# Minibinder variants against a rosid SWIM-type domain-containing protein

Target sequence: MSESGSASSLVAETVWKEIESTRTVELWNTVSDDQLWTLHFIFGKNMEGAARIVDQRGVSRISGNPSGRFVFQVTGESPRKKDHYLCFPHHFCACYSFFYDVLNRRQQLSCKHQIAARLAASLGVYVELNVSDEELALLLSKI

Starting binder, 77 residues: DKEEVKEIRKSLKEAYELADEIAPYLSDQEKEIFYKILDRMKSYLDSHPNPPQSALRTMKRLIEIFLKVFRVEKANN

Structure prediction before any mutation:
């Protein structure tokens, strides 16, 4: 069993665990300055894009009733075409960059939409949208 | 603080040296990710003579993580 392909994942996982272990649960919607700097050095320009999306309130949490299941929807930054991407911050985003740069080329650890969703969730800076469980299932079927 | 920046630069140099040593065992993608992160820290230090303390703390932690990961990778190869 080879570990060579997991070295970059180990760095990212160690950093995420360190960030998560230093947060207090009483302030779960707050991201510390140290955490912001960590994200900057790891993700570079993707962090800048994520911050812009969060500042513009481009992250929505779509929650299904009555299950309480949810997904994030992140608005893309294209000025000509405002696409929306369904995003599970830890493991999936429907955008082109996630497919090409994260999965296929492995040149990025996360796309900016994943970072934006996680940051917005941590800060409590997202638009809450409530739908039926049937509507949520329909939305998810269109990925 | 200038003394703290000097210590971080020394540690960053050590991280680069160890990364160079294990580079033959890394994939092209792993090399690109690792060096990009190190390069961002170096570029930040080169362009900011008085970094805030949160940036300095963070760089120290990231370099420590890199050194630990690189030492494990070296031991496995």
């Amino acid at each position: 069993m080879s570990e060579s392909g997991s070295a970059s994942s180990l760095v990212a996982e160690t950093v995420w665990k360190e960030i998560e272990s230093t947060r207090t649960v009483e302030l779960w919607n707050t991201v510390s300055d140290d955490q912001l700097w960590t994200l900057h050095f790891i993700f570079g320009k993707n962090m800048e894009g994520a911050a812009r999306i969060v500042d513009q309130r481009g992250v929505s949490r779509i929650s299904g009733n009555p299950s309480g299941r949810f997904v994030f929807q992140v608005t893309g930054e294209s000025p000509r075409k405002k696409d929306h991407y369904l995003c599970f911050p830890h493991h999936f985003c429907a955008c082109y960059s996630f497919f090409y740069d994260v999965l296929n080329r492995r040149q990025q650890l996360s796309c900016k939409h994943q970072i934006a969703a996680r940051l917005a969730a941590s800060l409590g800076v997202y638009v809450e949208l409530n739908v039926s469980d049937e509507e949520l299932a329909l939305l998810l079927s269109k990925i | 603080d200038k003394e703290e920046v000097k210590e971080i630069r020394k540690s960053l140099k050590e991280a680069y040296e160890l990364a160079d040593e294990i580079a033959p065992y890394l994939s092209d993608q792993e090399k690109e990710i690792f060096y990009k992160i190190l390069d961002r820290m170096k570029s930040y230090l080169d362009s900011h003579p008085n970094p805030p303390q949160s940036a300095l703390r963070t760089m120290k932690r990231l370099i420590e993580i890199f050194l630990k990961v690189f030492r494990v990778e070296k031991a496995n190869n």

The site combined helical target residues, including Val11, Trp37, Phe41 and Ile42, with a loop spanning Arg106 to Leu109. The binder met it with helices 2 and 3. All structures and outcomes here are computed predictions, and none was tested experimentally. Each design was made from, and compared with, the best one so far, called the parent.

## Ile33 to Tyr and Arg40 to Phe

On helix 2, Ile33 lay against target Ser8, Gln107 and Leu109, while Arg40 hydrogen-bonded to the backbone of target Phe41 and Ile42. In this variant, the predicted interaction was weakened. No reliable pose emerged to show which change was responsible.

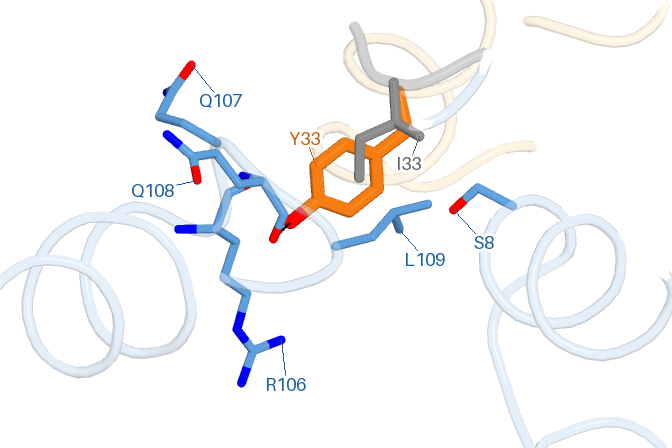
Ile33 to Tyr near target Ser8, Gln107 and Leu109, with the old side chain gray, the new one orange and target residues blue. Dashes in these pictures mark polar contacts in a single prediction; the text counts only contacts that most of the models share.

## Arg40 to Glu and Ala55 to Leu

Besides its hydrogen bonds, Arg40 touched target Phe41 and Gly44; Ala55, on helix 3, touched target Trp37. Predicted affinity after these changes was greatly reduced, and the pose was uncertain. Glutamate cannot donate hydrogen bonds to backbone carbonyls, though leucine's bulk may also have mattered.

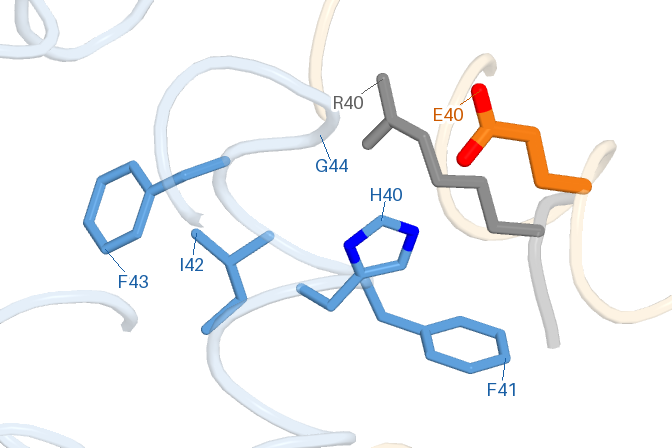
Arg40 to Glu beside target His40 through Gly44.

## Arg40 to Phe

Here Arg40, with its bonds to the target backbone, was changed alone. The predicted result was a loss relative to the parent. The complex could not be placed confidently, but a ring probably could not replace arginine's hydrogen-bond donors.

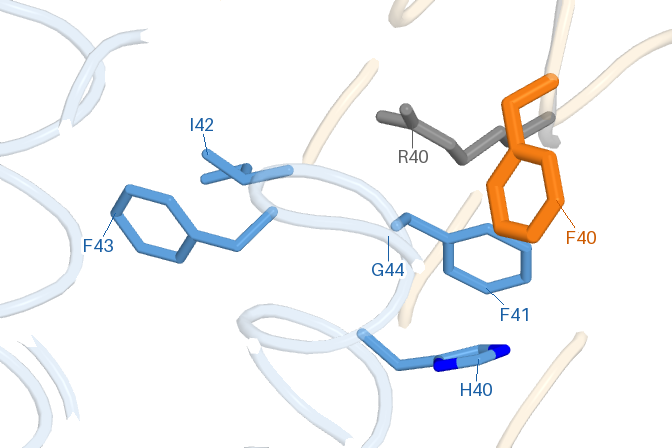
Arg40 to Phe beside target Phe41, Ile42 and Gly44.

## Glu32 to Ser and Met59 to Gly

Glu32, on helix 2, hydrogen-bonded to target Gln107, and Met59, on helix 3, touched target Phe41. The computed binding verdict was neutral. Ser32 only grazed Gln107 and Gly59 made no lasting contact, suggesting that neither original interaction was essential.

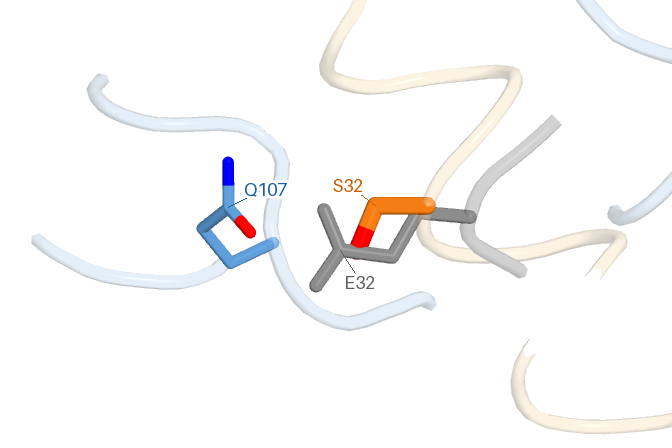
Glu32 to Ser beside target Gln107.

## Gln29 to Tyr

Gln29, on helix 2, rested against target Arg106. With tyrosine, modelled binding persisted essentially unchanged. Tyr29 kept that contact and hydrogen-bonded to the backbone of target Gln108, an addition that brought no evident benefit.

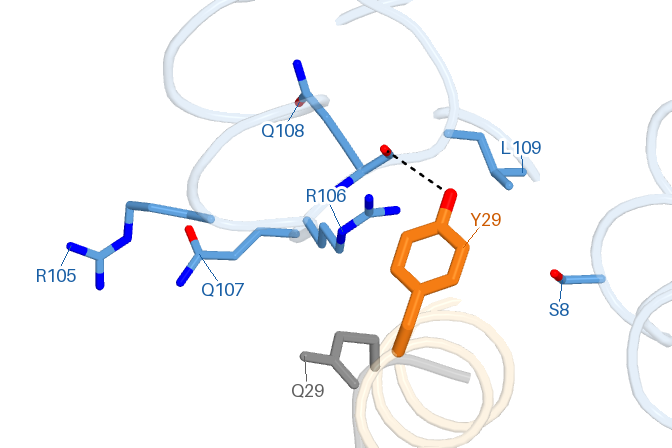
Gln29 to Tyr near target Arg106 and Gln108.

## Tyr25 to Phe and Arg40 to Ala

Tyr25, on helix 1, had no steady target contact, whereas Arg40 held the target backbone. After these changes, the binder showed a loss in predicted affinity, with no dependable pose. Removing arginine's donors was the likelier cause, as the single phenylalanine change had suggested.

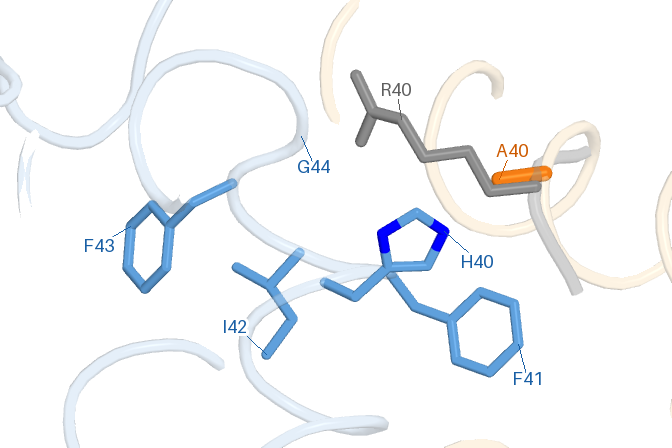
Arg40 to Ala beside target Phe41, Ile42 and Gly44.

## Ile33 to Val and Leu62 to Arg

Ile33 touched target Ser8 and the loop, while Leu62, on helix 3, sat against target Phe41 and Ile42. In this variant, the predicted interaction was greatly weakened, and the pose was unresolved. A long, charged side chain may have suited that nonpolar patch poorly, but neither change was tested alone.

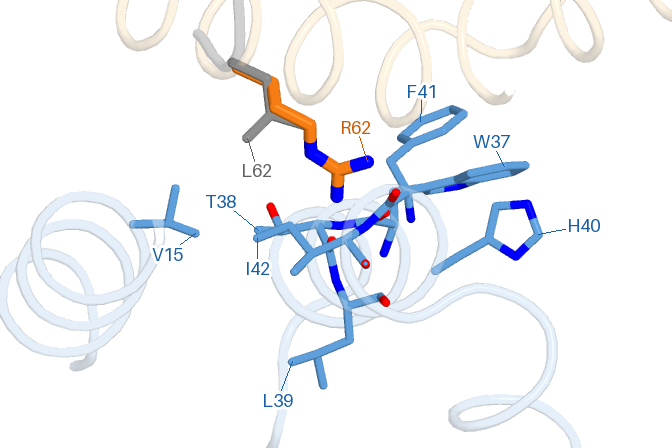
Leu62 to Arg, laid onto the parent's pose, near target Thr38, Phe41 and Ile42.

## Glu30 to Asp

Glu30, on helix 2, only brushed target Ser6, Ala7 and Ser8. The predicted result was a large gain in binding, and this design became the parent. Asp30 hydrogen-bonded to the backbone of Ala7 and Ser8 and to the Ser8 side chain. Being one carbon shorter probably positioned the carboxylate to cap the start of this target helix, where backbone amides lack partners.

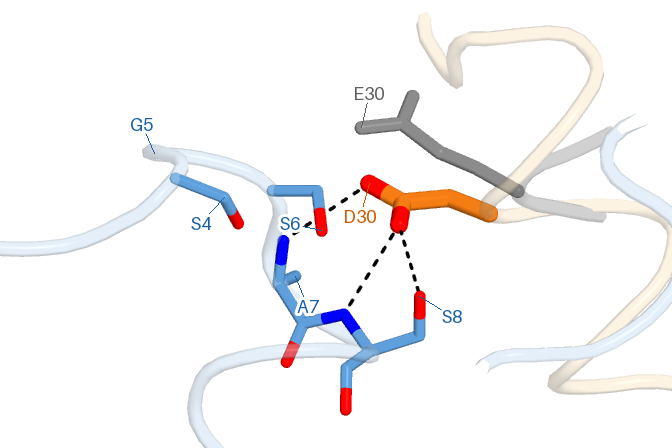
Glu30 to Asp beside target Ser6, Ala7 and Ser8.

## Ala55 to Val and Thr58 to Ala

Ala55 touched target Trp37. One turn along, Thr58 contacted target Trp37, Thr38 and Phe41 and hydrogen-bonded to the backbone of target Asp34. The computed binding verdict was favorable, and both changes were carried forward. Val55 reached Phe41 as well as Trp37, while Ala58 fitted against Asp34, Trp37 and Thr38 without the hydrogen bond. Redistributing bulk may have improved the fit, though neither change can take the credit alone.

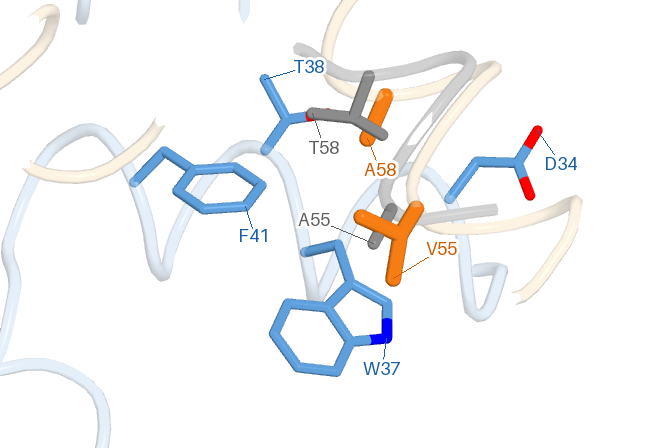
Ala55 to Val and Thr58 to Ala against target Asp34, Trp37, Thr38 and Phe41.

## Lys36 to Gln and Ile65 to Trp

Lys36, on helix 2, skimmed target Gln107; Ile65, on helix 3, contacted target Val11 and Thr14. Modelled binding stayed about level with the parent. Gln36 bonded to the Gln107 backbone and Trp65 covered target Leu10 and Val11, but binder Phe66 and Val69 lost contacts there, perhaps cancelling any gain.

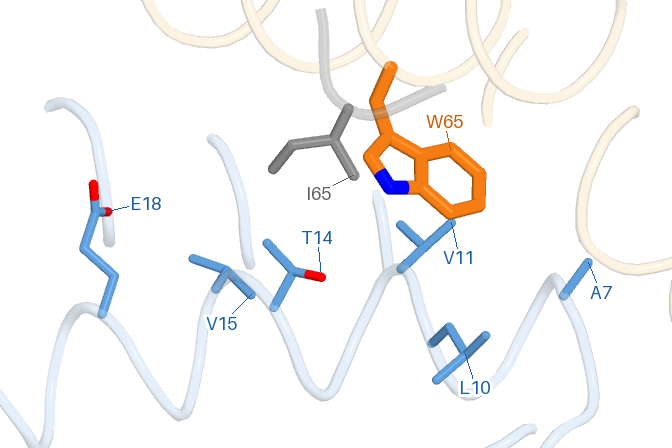
Ile65 to Trp near target Leu10, Val11 and Thr14.

## Glu32 to Val and Phe66 to Leu

In this parent, Glu32 scarcely reached target Gln107, and Phe66, on helix 3, leaned on target Val11. After both changes, the binder showed a gain in predicted affinity and became the parent. Val32 settled against Gln107, and Leu66 retained Val11. Compact nonpolar side chains may have fitted better, but their contributions were not separated.

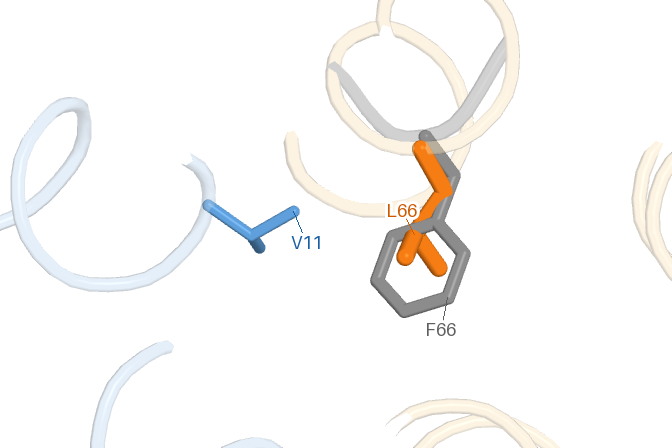
Phe66 to Leu against target Val11.

## Phe34 to Leu and Met59 to Ile

Phe34, on helix 2, touched target Ala7 and Ser8, and Met59 touched target Phe41. In this variant, the predicted interaction was preserved. Leu34 kept only Ser8 and Ile59 still met Phe41, suggesting some freedom in hydrophobic shape.

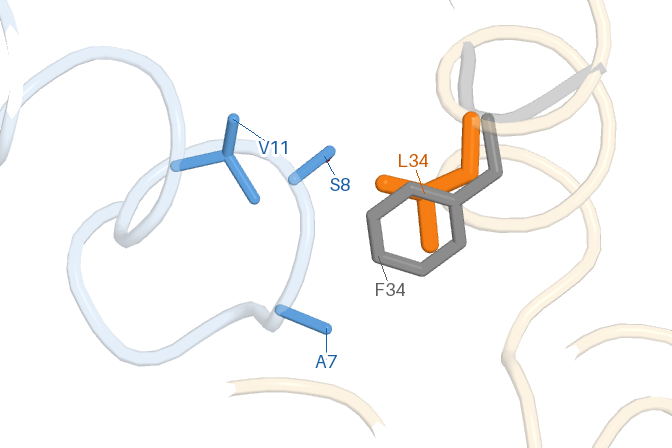
Phe34 to Leu near target Ala7, Ser8 and Val11.

## Ile65 to Lys

Ile65 lay across target Val11 and Thr14. The predicted result with lysine was parity with the parent. Lys65 touched target Thr14 and Val15 and formed a salt bridge with target Glu18. Binder Arg61 switched from Glu18 to target Asp34, so the charge pairs may simply have been rearranged.

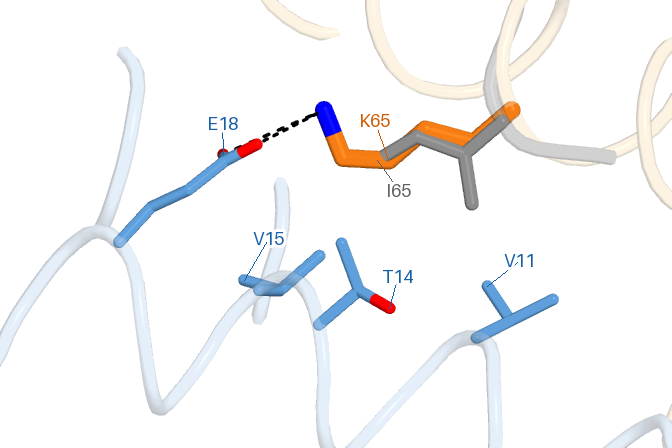
Ile65 to Lys near target Thr14, Val15 and Glu18.

## Val55 to Glu and Leu66 to Met

Val55 contacted target Trp37 and Phe41, and Leu66 contacted target Val11. The computed binding verdict was neutral. Glu55 kept Trp37 but lost Phe41, while Met66 stayed on Val11. A new hydrogen bond from binder Gln29 to target Arg106 may have compensated.

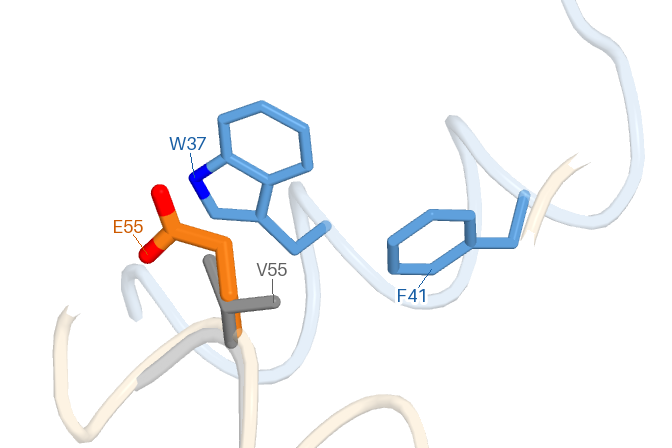
Val55 to Glu beside target Trp37 and Phe41.

## Arg57 to Asp

Arg57, on helix 3, formed a salt bridge with target Asp34. With the charge reversed, modelled binding remained much the same. Asp57 still touched Asp34 without the bridge, which had perhaps contributed little because water competes for such charges.

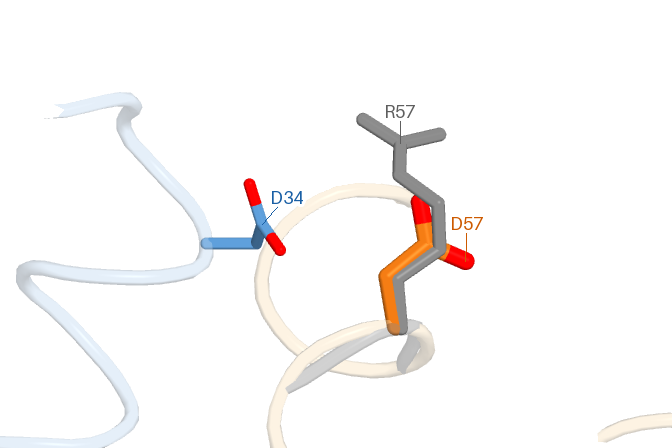
Arg57 to Asp beside target Asp34.

## Tyr44 to Asp and Leu62 to Asn

Tyr44, on helix 2, rested on target Trp37 and Phe41, and Leu62 on target Thr38 and Ile42. After these changes, predicted affinity roughly matched the parent's. Asp44 kept only Phe41, and Asn62 hydrogen-bonded to the Thr38 backbone, possibly offsetting lost packing. Polarity at binder position 62 thus seemed insufficient to explain the earlier result with arginine.

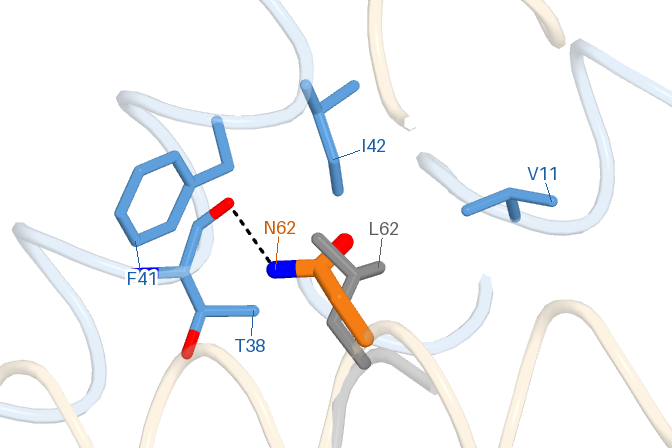
Leu62 to Asn near target Thr38, Phe41 and Ile42.

## The highest-ranked design

The best design carried Glu30 to Asp, Glu32 to Val, Ala55 to Val, Thr58 to Ala and Phe66 to Leu. Its predicted binding was far better than the starting binder's, with a confidently modelled interface.

Sequence: DKEEVKEIRKSLKEAYELADEIAPYLSDQDKVIFYKILDRMKSYLDSHPNPPQSVLRAMKRLIEILLKVFRVEKANN

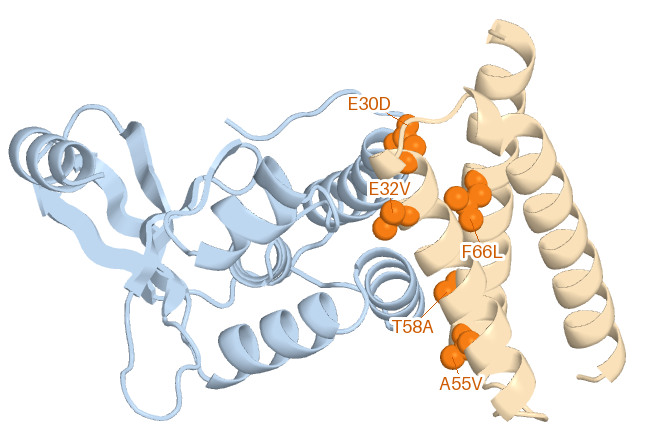
The whole complex, with the target pale blue, the binder pale orange and side chains that differ from the start as orange spheres.

## What this target wants

The predictions favored two polar anchors on binder helix 2: a short carboxylate, Asp30, at target Ser8, and Arg40 donating hydrogen bonds to the backbone of target Phe41 and Ile42. Around them, they favored compact nonpolar side chains, supported only as pairs: Val55 with Ala58 against target Trp37, and Val32 with Leu66 against target Gln107 and Val11, respectively.

Binder positions 29, 34, 44, 57, 59 and 65 tolerated the alternatives tried, and an extra hydrogen bond or salt bridge did not reliably help. The predictions argued most clearly against replacing Arg40. Changing Ile33 or placing arginine at binder position 62 also appeared only in lower-ranked designs, although always alongside another change.